# Substitutions in a minibinder against a DUF5666 protein

The target was a DUF5666 domain-containing protein from Lichenibacterium.

Target sequence: MSDTVTLSGTVADVFAHRFTLKGEGGTVLADLGPKGAERIRLAPGDVVTVTGDAKPSEIKVRTVLRAGETVEVPQGPKPHGKPHGRPGDRSEAA

Starting binder: SNYLKFSEEEIERILSAAKEPPEYYIEGDVVVFIPELKNGIEITLAVNDKGKFLVNYFDGKNYVSKEIKSAEDLKRVIDEILQ

Predicted starting complex, target first:
């Protein structure tokens, strides 16, 4: 069973692969992933309806409806950083 | 490149509230998943390349996203979540 949700609201903050959606129930972090971020460029103030999978602290986006146009987010593997067990363990700089 | 605003000591203090090691991504923005704080709540920390820092979680009723402007803010928010 999948916990699919549909939420409407206004884009508040934009990140590289994520945005926040301010709606009636609160503000949620939504994850487009790198491929989704290439497909649609959201801006603060955009009014959208999002469908996706509910995760414990964010929504994994499947579709975005904006201005009558629905964009489907490709469902590829998430990008990964290296796992770390403690903050003193620095990641390599580019 | 240092996407987080806080010193390594401050980050370690925050992660000491976690029951298990965090998972994170560094691809344009830094997203840290802390799968379970000591009270069972998962949080996501997200920081963009302009340094805007959010703490995100589900409090049992609503998704919450809070902007963090200092290490003191983050400590206060974590303490609130743990209560």
């Amino acid at each position: 069973m999948s916990d699919t949700v549909t939420l409407s609201g206004t884009v508040a903050d934009v990140f590289a692969h994520r945005f926040t959606l301010k709606g009636e129930g609160g503000t949620v972090l939504a994850d487009l992933g790198p491929k989704g971020a290439e497909r649609i460029r959201l801006a603060p103030g955009d009014v959208v309806t999002v469908t996706g999978d509910a995760k414990p602290s964010e929504i994994k986006v499947r579709t975005v409806l904006r201005a009558g146009e629905t964009v489907e987010v490709p469902q590829g593997p998430k990008p990964h950083g290296k796992p770390h067990g403690r903050p003193g363990d620095r990641s390599e700089a580019a | 490149s240092n996407y987080l605003k806080f010193s390594e000591e401050e980050i370690e203090r925050i992660l000491s509230a976690a029951k298990e090691p965090p998972e994170y991504y560094i691809e344009g923005d830094v997203v840290v998943f802390i799968p379970e704080l000591k009270n069972g709540i998962e949080i996501t920390l997200a920081v963009n390349d302009k340094g805007k820092f959010l703490v995100n979680y589900f409090d049992g009723k609503n998704y919450v996203s809070k902007e963090i402007k200092s290490a003191e803010d983050l400590k206060r928010v974590i303490d609130e979540i743990l209560q």

All structures and binding changes described here were computed, not observed experimentally.

## Round 1

The variant carrying E12I, P21L and I26N was predicted to associate far less readily than the starting binder, which remained the parent sequence. None of these binder residues had made steady target contact, and the variant could not be placed reliably. Disturbed folding is possible, but contacts do not explain the loss.

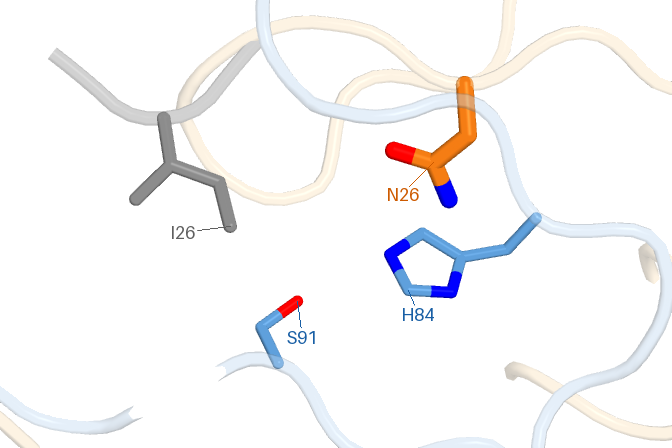
Binder I26N overlaid on the earlier pose near target H84 and S91, with the old side chain gray, the new one orange and target residues blue. Here and below, any dashes link polar atoms that lie close in one sampled model; the description keeps to bonds found in a majority of the models.

## Round 2

With D29E and Y63W, predicted association improved, and both were carried forward. Binder loop residue 29 loosened its contact with target A16. On the fifth strand, W63 kept tyrosine's packing against target V28, S57, E58 and I59 and reached A54. It traded a hydrogen bond to the target K55 backbone for backbone bonds with G25 and T27, while binder N48 gained one to target V14. Better strand pairing may have helped, though neither substitution was tested alone.

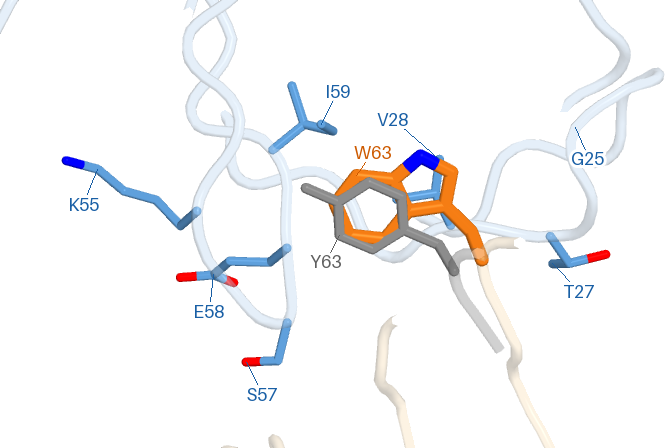
Binder Y63W with target G25, T27, V28, K55 and S57 to I59.

## Round 3

Following V30A and I34E, computed affinity decreased relative to the parent sequence, which was kept. On the second strand, the smaller A30 still touched target F15 but lost A16. Loop residue E34 formed a salt bridge with target R18 but sat near the like-charged target E58. The pose shifted, and binder W63 lost its bond to target G25. Either repulsion or lost packing could have contributed.

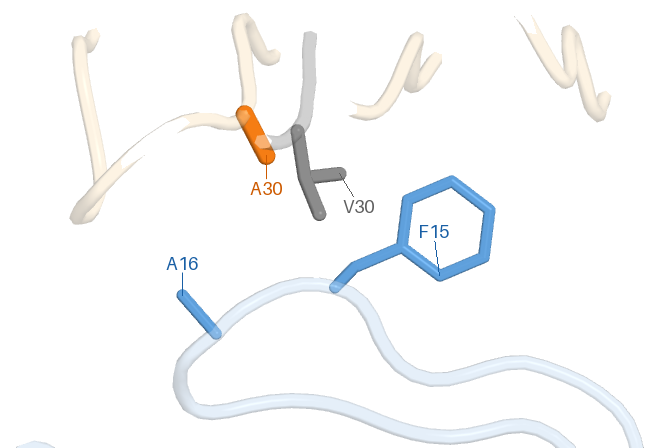
Binder V30A with target F15 and A16.

## Round 4

The V47Y and K52Y variant was predicted to bind far less readily than the parent sequence and was dropped. Binder V47 had only grazed target F15, whereas K52 had formed a salt bridge with target D13. No dependable pose emerged. Tyrosine cannot supply that charge, and a ring at 47 may have crowded the binder's sheet.

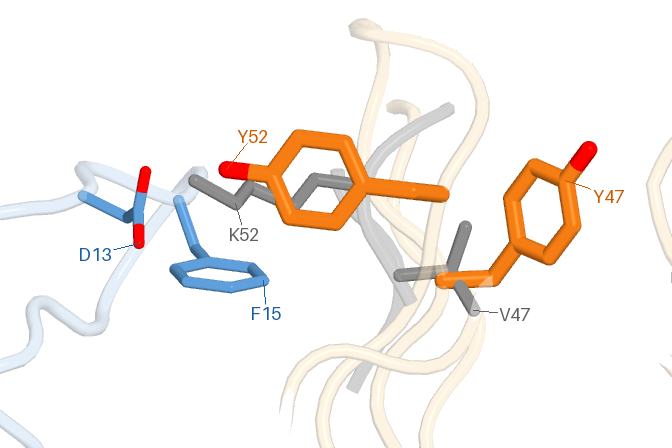
Binder K52Y and V47Y overlaid on the earlier pose beside target D13 and F15.

## Round 5

With E23L and E27L, modelled association deteriorated sharply, so the parent sequence stayed. Binder E23 had brushed target K82, and E27, on the first strand, had formed a salt bridge with target R18. The variant had no credible placement, plausibly because it offered less negative charge to this basic region.

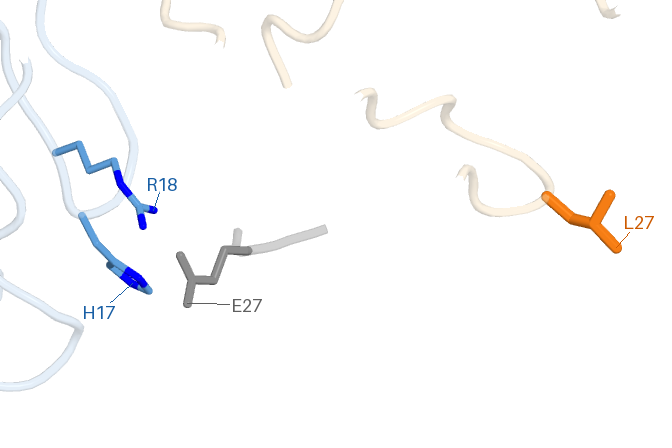
Binder E27L overlaid on the earlier pose beside target H17 and R18.

## Round 6

After F53M and E67K, predicted affinity was about the same, and neither was retained. Binder position 53 made no steady contact with either side chain. On the fifth strand, K67 gained a salt bridge with target D13, but the pose shifted and binder N48 lost its bond to target V14. These changes may have cancelled out.

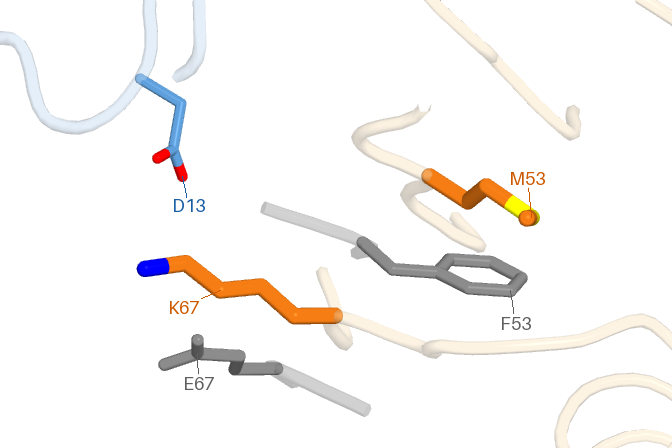
Binder E67K and F53M with target D13.

## Round 7

Carrying T44I, L54S and E67K, the binder was predicted to associate more readily and became the parent sequence. On the third strand, I44 gave up threonine's hydrogen bond to target S57 but packed against L29, S57 and E58, a reasonable fit for a branched hydrocarbon. Binder S54 still touched target F15, and K67 took over the salt bridge to target D13 from K52.

The pose shifted, costing binder W63 its bonds to target G25 and T27 but bringing binder L15, P21 and P22 against target R86 and P87. Since E67K had brought no gain in round 6, the other substitutions probably contributed.

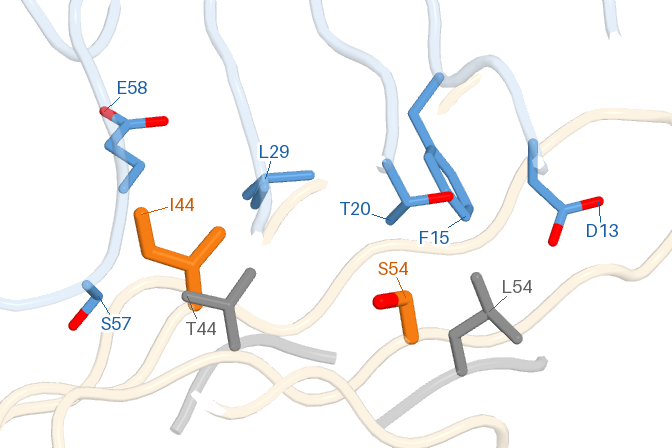
Binder T44I and L54S among target D13, F15, T20, L29, S57 and E58.

## Round 8

With V30A and W63L, computed association improved, and both were kept. Binder A30 again held target F15 and lost A16. L63 covered target V28, S57, E58 and I59 while giving up V5, A54 and a hydrogen bond to the K55 backbone, and binder S65 gained packing on target V28. A large ring was apparently unnecessary here. The result also cast suspicion on I34E in round 3, although the parent sequence had since changed.

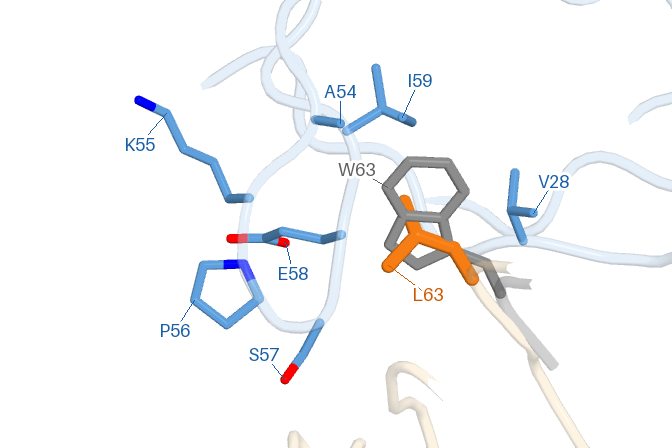
Binder W63L beside target V28 and A54 to I59.

## Round 9

Following K19T and A46P, predicted affinity fell far below that of the parent sequence, and both were discarded. Binder K19 had made no steady contact, whereas A46 had rested on target F15 from the third strand. The variant could not be positioned with confidence. Proline lacks a backbone amide hydrogen and may have distorted that strand.

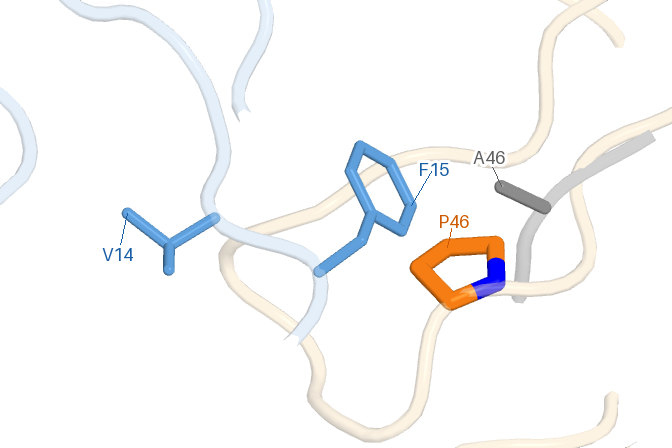
Binder A46P overlaid on the earlier pose beside target V14 and F15.

## Round 10

The E42P and A46P variant was predicted to associate far less readily, leaving the parent sequence in place. Binder loop residue E42 had hydrogen-bonded through its backbone to target S57, which proline could disrupt. No reliable pose was found, but with A46P present again, the effect of E42P remained unclear.

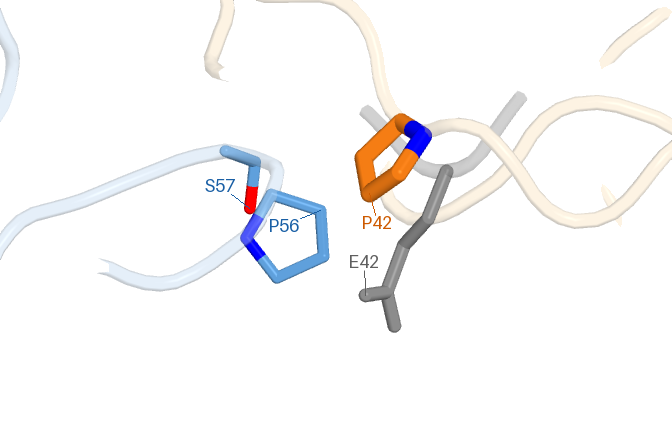
Binder E42P with target P56 and S57.

## Round 11

With V47E and N56D, modelled association weakened greatly, and neither was kept. Binder V47 had skimmed target F15, and N56, on the fourth strand, had packed against target L29. The variant lacked a convincing pose. Acidic side chains in these greasy surroundings would probably be costly to strip of water.

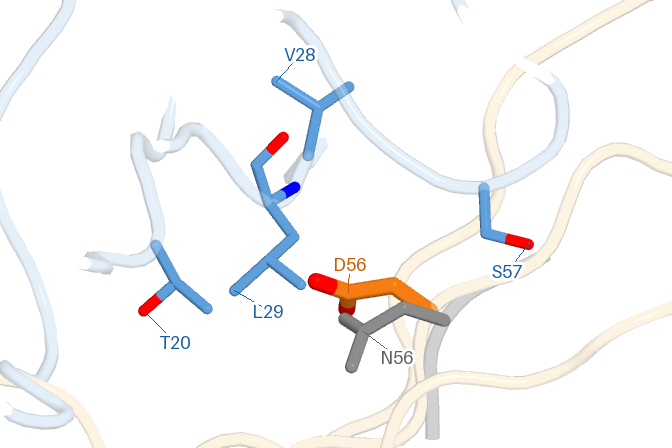
Binder N56D overlaid on the earlier pose near target T20, V28, L29 and S57.

## Round 12

After E23L and V47L, computed affinity was roughly maintained, and the parent sequence stood. Binder L23 kept its packing on target P83 and R86 but lost glutamate's salt bridge to R86. L47, like valine, only grazed target F15. The charge at 23 thus seemed dispensable, pointing toward E27L as the likelier problem in round 5.

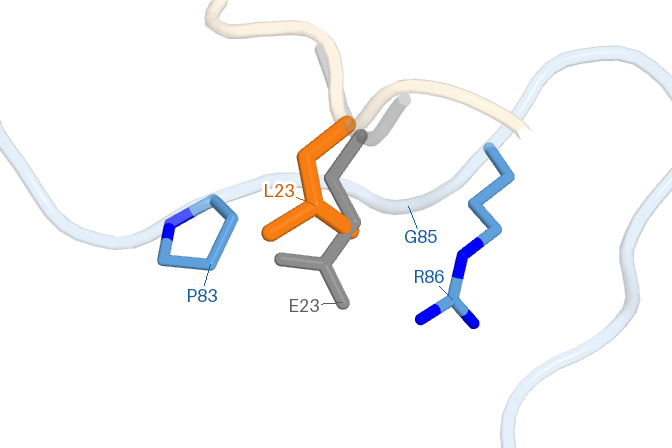
Binder E23L with target P83, G85 and R86.

## Round 13

The binder bearing E29D, A46P and S65A was predicted to bind far less readily and was set aside. Binder E29 had touched target A16, while S65 had packed on target T27 and V28 and paired backbones with T27. No trustworthy pose emerged. Aspartate at 29 had been compatible with the starting pose, and alanine can still pair backbones, leaving the recurring A46P as the main suspect.

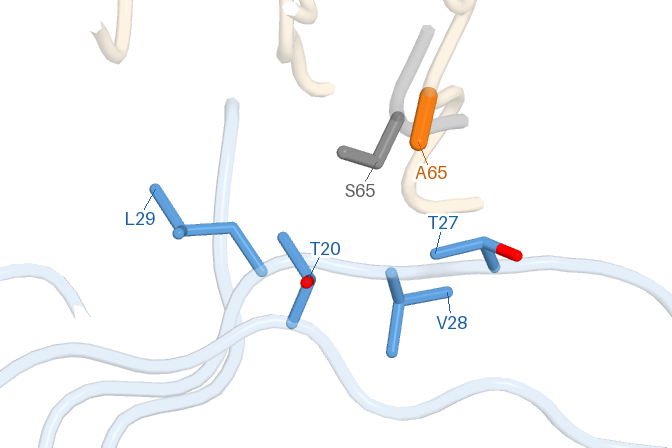
Binder S65A overlaid on the earlier pose near target T20 and T27 to L29.

## Round 14

With E23S and E27G, predicted association deteriorated severely, so the parent sequence was retained. Binder E23 had engaged target P83 and R86, while E27 had hydrogen-bonded to target H17 and formed a salt bridge with R18. The variant could not be placed reliably. As in round 5, losing E27 probably mattered most, and glycine may also have loosened the strand.

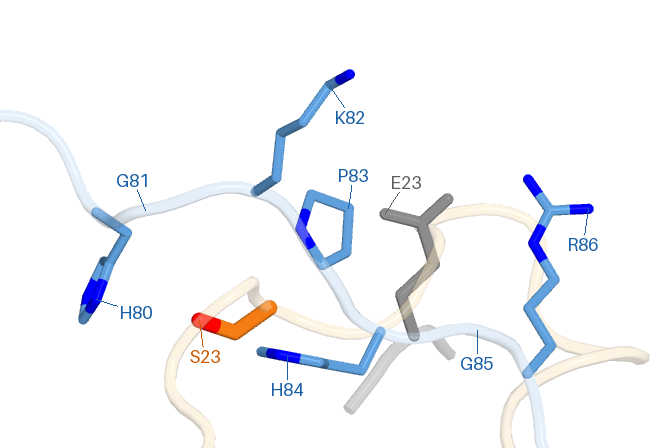
Binder E23S overlaid on the earlier pose beside target H80 to R86.

## Round 15

Following L63Y and V64L, modelled affinity was essentially unchanged, and neither was adopted. Binder Y63 packed against the same target residues as leucine and restored the hydrogen bond to the target K55 backbone, but binder S65 lost contact with target V28. Position 64 still only brushed target T27. Both hydrophobic side chains seemed acceptable at 63.

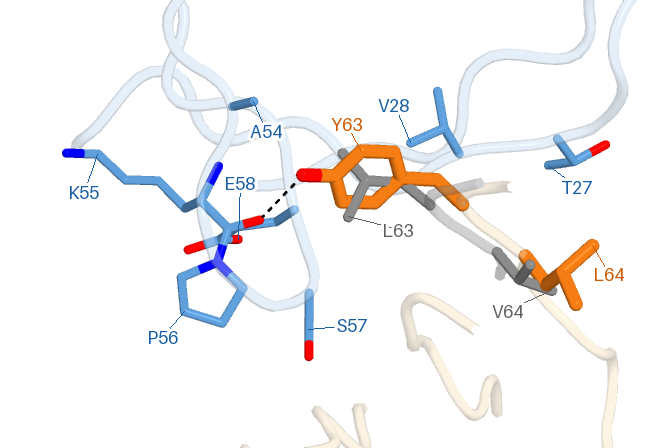
Binder L63Y and V64L with target T27, V28 and A54 to E58.

## Round 16

The P21Y and I34N variant was predicted to associate far less readily and was rejected. These binder loop residues had only lightly touched target R86 and H80, respectively, and the variant had no dependable pose. Such slight contacts do not explain the loss, though both positions may help shape the binder.

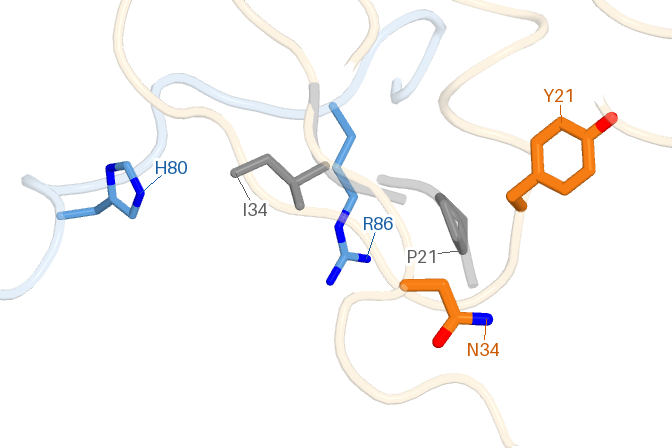
Binder P21Y and I34N overlaid on the earlier pose near target H80 and R86.

## What the predictions favored

The best design came from round 8. It carried D29E, V30A, T44I, L54S, Y63L and E67K, and its predicted binding was far better than the starting binder's, with a confidently modelled interface.

Final binder: SNYLKFSEEEIERILSAAKEPPEYYIEGEAVVFIPELKNGIEIILAVNDKGKFSVNYFDGKNLVSKKIKSAEDLKRVIDEILQ

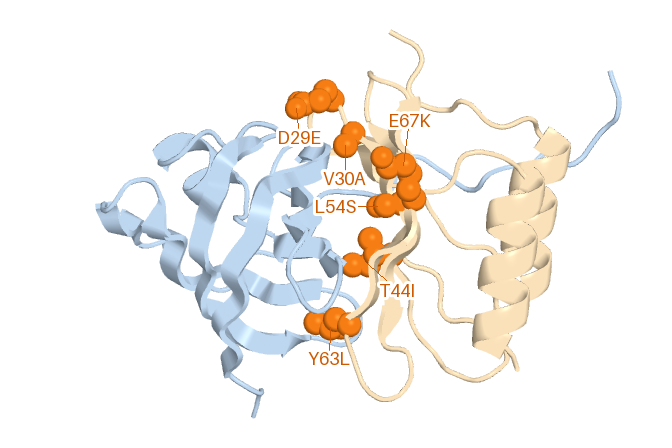
The final complex, with the target pale blue, the binder pale orange and side chains differing from the start as orange spheres.

The predictions favored a binder sheet with compact side chains, A30, A46, N48 and S54, around target F15. They also favored uncharged I44 and N56 against target L29, and leucine or tyrosine at 63 against target V28 and I59. Backbone hydrogen bonds from binder F58 and S65 reached target P56 and T27, while binder I11, L15, F33 and residues 23 to 26 held the target loop from H80 to P87.

The preferred charges were an acid at binder 27 for target R18 and a lysine, at 52 or 67, for target D13. The models disfavored variants with proline at 46, an acid at 56, tyrosine or glutamate at 47, a polar residue at 34, or a replacement for P21 or E27. Because substitutions always came in groups, each of these preferences remains an inference.